# Editing an antibody Fv against an actinomycete response regulator

Target sequence: MRRGTEVKLTPTEWHLVEALVRRAGTLVPGAQLLAEVWGPGYENQGNYLRVYFAQLRRKLEDVPSAPRHFITEPGLGYRFEP

Starting Fv: VH: EVQLQESGPSLVKPSQTLSLTCSVTGDSVSFHLWSWIRKFPGNKLEYMGYINFIGDLYYHPSLKSRISITRDTSKNQYYLQLNSVTTEDTATYYCASWDNFVWGAGTTVTVSS VL: DIVLTQSPATLSVTPGDSVSLSCRASQSVLSSLHWYQQKSHESPRLLIKYATELQSGIPSRFSGSGSGTDFTLSINSVETEDFGMYFCQQTLSAPVTFGGGTKLEIK

The target came from an actinomycete DNA-binding response regulator in a two-component system with KdpD. All structures and binding effects described here came from computation rather than measurement. Residues are numbered sequentially along each chain, not by an antibody scheme.

The site combined helical target residues, including Arg22, Arg23, Gln32, Glu36 and Trp38, with a loop from Gly39 to Glu43. At the start, the light chain faced the arginines and Gln32, the heavy chain faced Trp38 and Tyr42, and both met Glu36 and Pro40. Each variant was built from and compared with the best design so far, called the reference.

1. Heavy-chain Asp56→Gln was combined with light-chain Tyr50→Ile and Thr91→Tyr. On the target, Asp56 had hydrogen-bonded to Tyr42, Tyr50 had rested against Glu36, and Thr91 had grazed Ala35 and Pro40. This sequence was predicted to bind more loosely and was dropped. Gln56 kept the hydrogen bond, Ile50 met target Arg23 and Glu36, and Tyr91 met Ala35 and Glu36. Light-chain Leu30 and Leu92 each lost a contact, so the new shapes may have disturbed nearby packing.

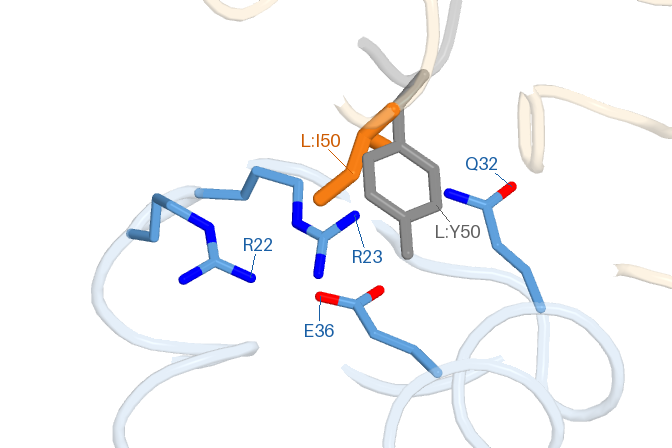
Light-chain Tyr50→Ile, with the old side chain gray, the new one orange, and target Arg22, Arg23, Gln32 and Glu36 blue. These views use one predicted model apiece and draw its polar contacts as dashes; the description keeps to bonds found in a majority of the models.

2. Heavy-chain Phe31→Ile changed a residue with no consistent target contact, while light-chain Tyr50→Leu replaced the ring beside target Glu36. The computed verdict was probable impairment, and the reference stood. Ile31 reached target Pro11, but Leu50 only skimmed Arg23, Gln32 and Glu36. A broad ring may suit this helical surface better than either branched replacement, although neither was tested alone.

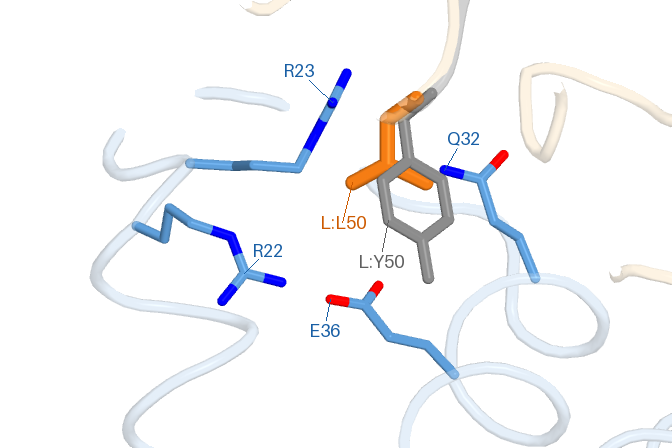
Light-chain Tyr50→Leu beside target Arg22, Arg23, Gln32 and Glu36.

3. Heavy-chain Ile54→Leu altered a CDR-H2 residue that had no lasting contact with the target. The edit left the predicted interaction about the same and was not kept. Leu54 merely brushed target Trp38, suggesting that these similar side chains contributed little here.

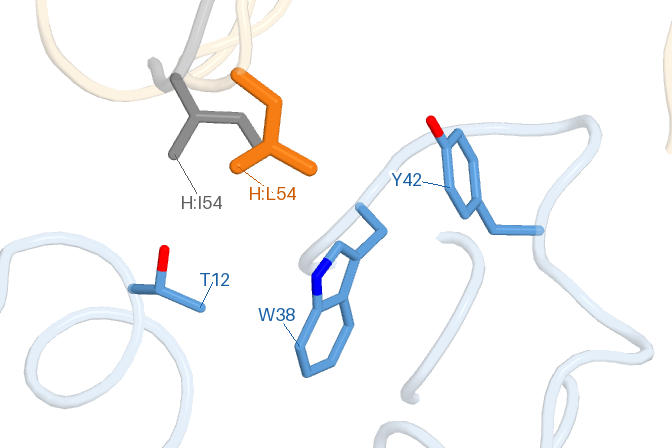
Heavy-chain Ile54→Leu with target Thr12, Trp38 and Tyr42.

4. Heavy-chain His32→Leu replaced a CDR-H1 residue that had not steadily engaged the target. Predicted binding strength was higher than for the reference, and the edit was carried forward. Leu32 lay against target His15. This edit came alone, so the gain belonged to it, plausibly because a nonpolar side chain now covered part of that ring.

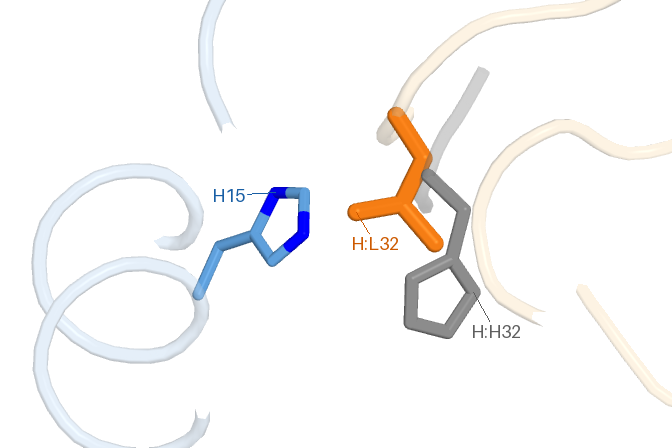
Heavy-chain His32→Leu beside target His15.

5. Heavy-chain Tyr50→Leu came with light-chain Ser31→Asn and Thr91→Ser. Tyr50 had touched target Gly39 and Pro40 and hydrogen-bonded to the latter's backbone. Ser31 had made a backbone hydrogen bond to target Gln32, and Thr91 had grazed Ala35 and Pro40. With these edits, the modelled binder appeared to bind about as tightly, and none was kept. Asn31 preserved the bond, as a backbone interaction allows, and Ser91 skimmed target Ala35. Leu50 retained only its packing against target Pro40, but heavy-chain Tyr58 joined it there, perhaps compensating.

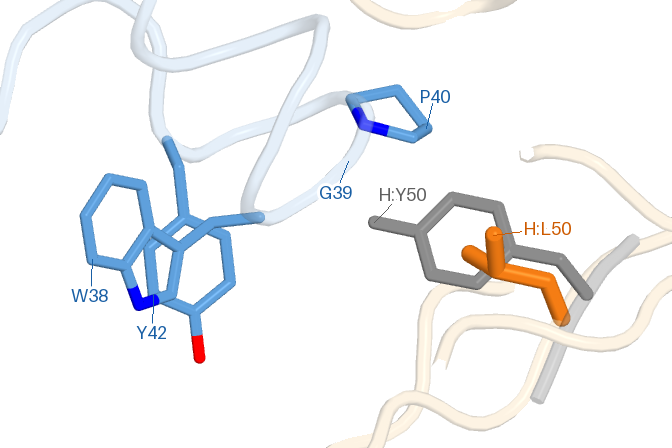
Heavy-chain Tyr50→Leu with target Trp38, Gly39, Pro40 and Tyr42.

6. Heavy-chain Asn52→Trp and Asp56→Phe replaced residues that had hydrogen-bonded to the target's Trp38 backbone and Tyr42, respectively. The sequence containing both was predicted to bind far more loosely and was discarded. The new rings touched the same partners without those bonds, while heavy-chain Leu33 and Phe53 lost target contacts. Bulky aromatics probably cost polar interactions and displaced their neighbours.

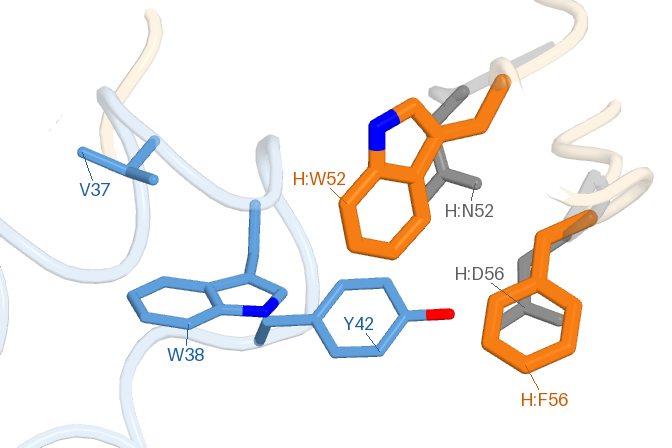
Heavy-chain Asn52→Trp and Asp56→Phe with target Val37, Trp38 and Tyr42.

7. Heavy-chain Phe31→Glu and Trp98→His accompanied light-chain Ala94→Leu. In the reference, Phe31 had touched target Pro11, Trp98 and Ala94 had touched target Pro40, and Trp98 had also hydrogen-bonded to the target's Glu36 backbone. The prediction was a probable improvement, and this variant became the reference. Glu31 stayed against target Pro11, His98 made only glancing contacts, and Leu94 covered target Pro40 and Gly41. Heavy-chain Leu32, Leu33 and Phe53 each lost a contact. Fuller coverage of the loop may have outweighed those losses, but no single edit could be credited.

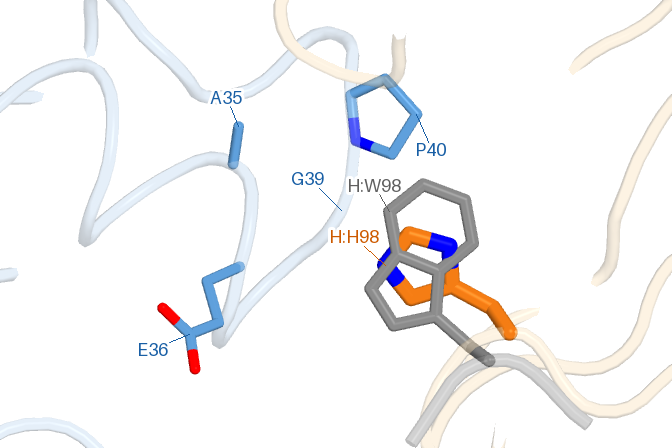
Heavy-chain Trp98→His with target Ala35, Glu36, Gly39 and Pro40.

8. Light-chain Glu53→Thr changed the CDR-L2 residue that had formed salt bridges with target Arg22 and Arg23. The thing to know about this edit is that it greatly weakened the predicted interaction, so the reference stood. Thr53 found no stable partner. Short and uncharged, it presumably could neither reach the arginines nor offset their charge.

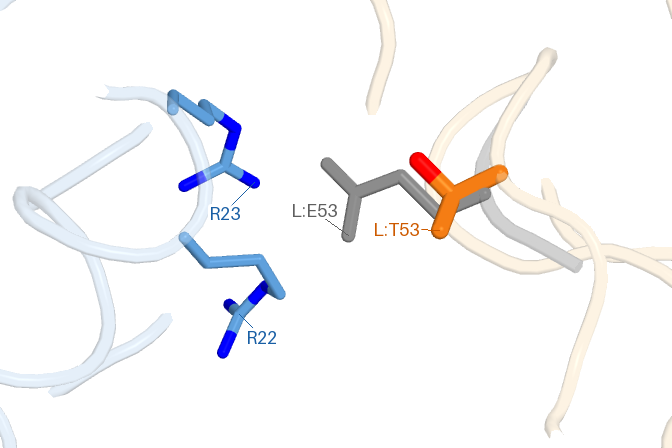
Light-chain Glu53→Thr beside target Arg22 and Arg23.

9. Heavy-chain Phe53→His was paired with light-chain Leu94→Ala. Phe53 had leaned on target Trp38, and Leu94 on target Pro40 and Gly41. Computed binding strength seemed lower than for the reference, and neither edit was kept. His53 held target Trp38 and added a hydrogen bond to Thr12, whereas Ala94 lost target Gly41. Heavy-chain Asn52 switched its bond from target Tyr42 to the Trp38 backbone. Reduced loop coverage would fit variant 7, though the histidine could also have been responsible.

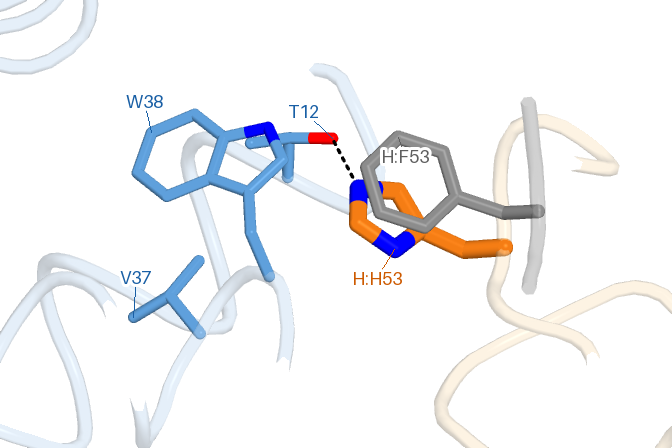
Heavy-chain Phe53→His with target Thr12, Val37 and Trp38.

10. Heavy-chain Asp99→Ser changed a residue lying against target His15, and light-chain Leu94→Ile changed the one covering target Pro40 and Gly41. With both, the binder was expected to bind about as tightly, and the reference remained. Ile94 kept both loop contacts, suggesting that a similar hydrophobic shape sufficed. Ser99 scarcely reached target His15, but heavy-chain Leu32 regained that contact.

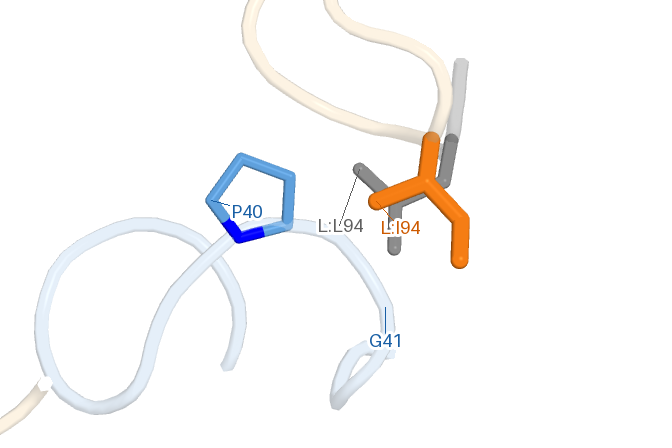
Light-chain Leu94→Ile beside target Pro40 and Gly41.

11. Heavy-chain Asn52→Trp was tried alone, in a reference where Asn52 hydrogen-bonded to target Tyr42. The resulting sequence was predicted to bind more loosely and was set aside. Trp52 settled against target Trp38 without a hydrogen bond, and heavy-chain Phe53 lost its own contact there. This isolated a cost for one edit from variant 6, likely through lost bonding and crowding.

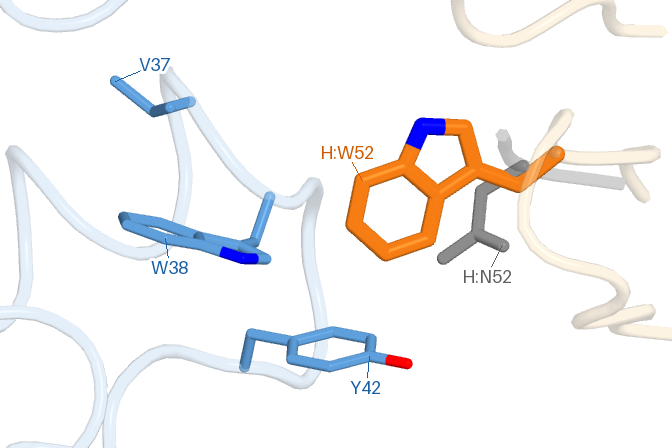
Heavy-chain Asn52→Trp with target Val37, Trp38 and Tyr42.

12. Heavy-chain Asp56→Ser came with light-chain Leu94→Phe. Asp56 had hydrogen-bonded to target Tyr42, and Leu94 had covered target Pro40 and Gly41. The computed result was a probable wash, leaving the reference unchanged. Ser56 kept the bond, so a negative charge seemed unnecessary there. Phe94 touched only target Pro40, a loss perhaps balanced by added contacts from heavy-chain Leu32, Leu33 and Tyr50.

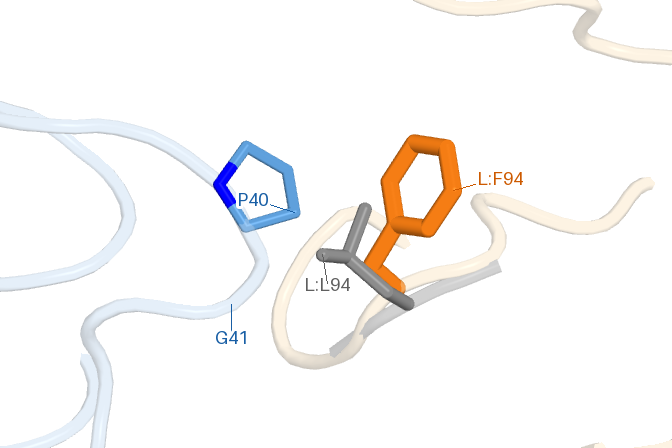
Light-chain Leu94→Phe beside target Pro40 and Gly41.

13. Heavy-chain Asp56→Leu and light-chain Ser31→Asn changed the hydrogen-bond partners of target Tyr42 and Gln32, respectively. Together they weakened the predicted interaction and were dropped. Asn31 again kept the backbone bond, while Leu56 hardly met target Tyr42. Because Asn31 had been tolerated in variant 5, leucine's inability to replace the polar contact was the likelier cause.

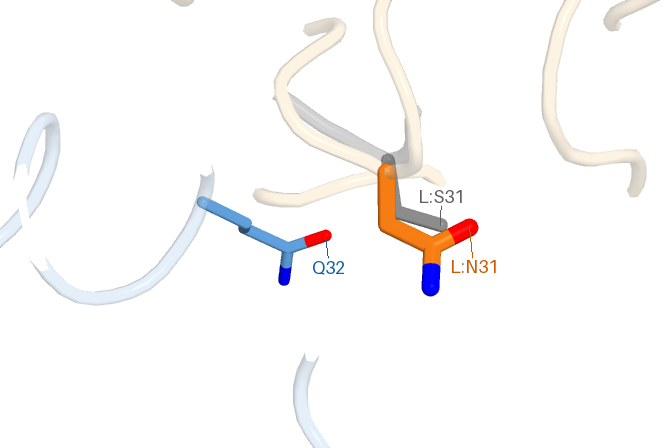
Light-chain Ser31→Asn beside target Gln32.

14. Heavy-chain Asn52→Ile joined light-chain Leu92→Phe and Ser93→Gly. Asn52 had bonded to target Tyr42, Leu92 had touched target Ala31, and Ser93 had skimmed target Pro40 and Glu43. Predicted binding strength was far lower than for the reference, which was retained. Ile52 met target Trp38 and Tyr42 without a hydrogen bond, Phe92 touched Ala31 and Glu43, and Gly93 remained marginal. The lost bond echoed the other edits at heavy-chain 52, although added bulk or flexibility in CDR-L3 may have contributed.

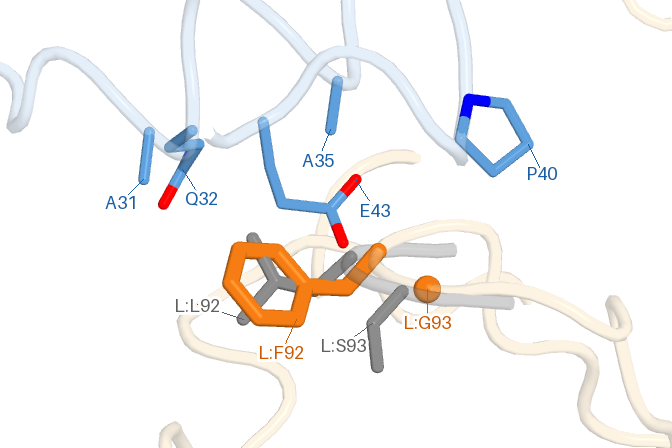
Light-chain Leu92→Phe and Ser93→Gly with target Ala31, Gln32, Ala35, Pro40 and Glu43.

15. Heavy-chain Trp34→Arg and Asp99→Glu were made together. Trp34 had lacked any consistent target contact, and Asp99 had touched target His15. With these edits, the modelled binder appeared to bind more tightly and became the reference. Arg34 likewise had no steady partner and Glu99 still touched target His15, but heavy-chain His98 gained hydrogen bonds to the target backbone at Ala35 and Glu36. The edited residues' own contacts did not explain the gain, which may have come from repositioning CDR-H3.

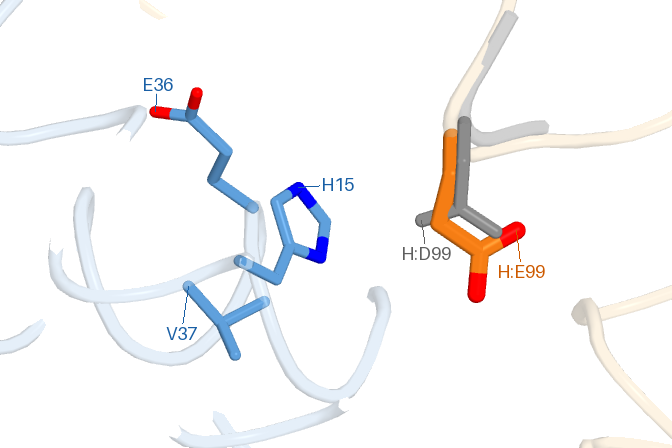
Heavy-chain Asp99→Glu with target His15, Glu36 and Val37.

Variant 15 was the best design overall, with a confidently modelled interface and far better predicted binding than the start. It carried heavy-chain Phe31→Glu, His32→Leu, Trp34→Arg, Trp98→His and Asp99→Glu, plus light-chain Ala94→Leu.

Final Fv: VH: EVQLQESGPSLVKPSQTLSLTCSVTGDSVSELLRSWIRKFPGNKLEYMGYINFIGDLYYHPSLKSRISITRDTSKNQYYLQLNSVTTEDTATYYCASHENFVWGAGTTVTVSS VL: DIVLTQSPATLSVTPGDSVSLSCRASQSVLSSLHWYQQKSHESPRLLIKYATELQSGIPSRFSGSGSGTDFTLSINSVETEDFGMYFCQQTLSLPVTFGGGTKLEIK

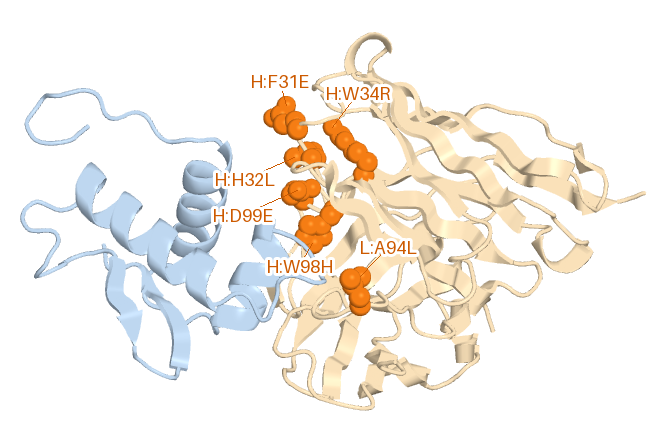
The whole final complex, with the target pale blue, the binder pale orange, and side chains that differ from the start as orange spheres.

The predictions most clearly favored an acidic side chain at light-chain 53, facing target Arg22 and Arg23, and a small hydrogen-bonding residue at heavy-chain 52, near target Trp38 and Tyr42. Leucine at heavy-chain 32 also helped alone, although its contact with target His15 did not persist in the final model.

Combined edits pointed more tentatively to Asp or Ser at heavy-chain 56, tyrosine at light-chain 50 against target Glu36, and a hydrophobic residue larger than alanine at light-chain 94 over target Pro40. They also favored heavy-chain Arg34 and Glu99 together, with His98 bonding to the target backbone. The changes to avoid, by these predictions, were removing the salt bridges and placing bulky or nonpolar side chains at heavy-chain 52 and 56, even where they added packing.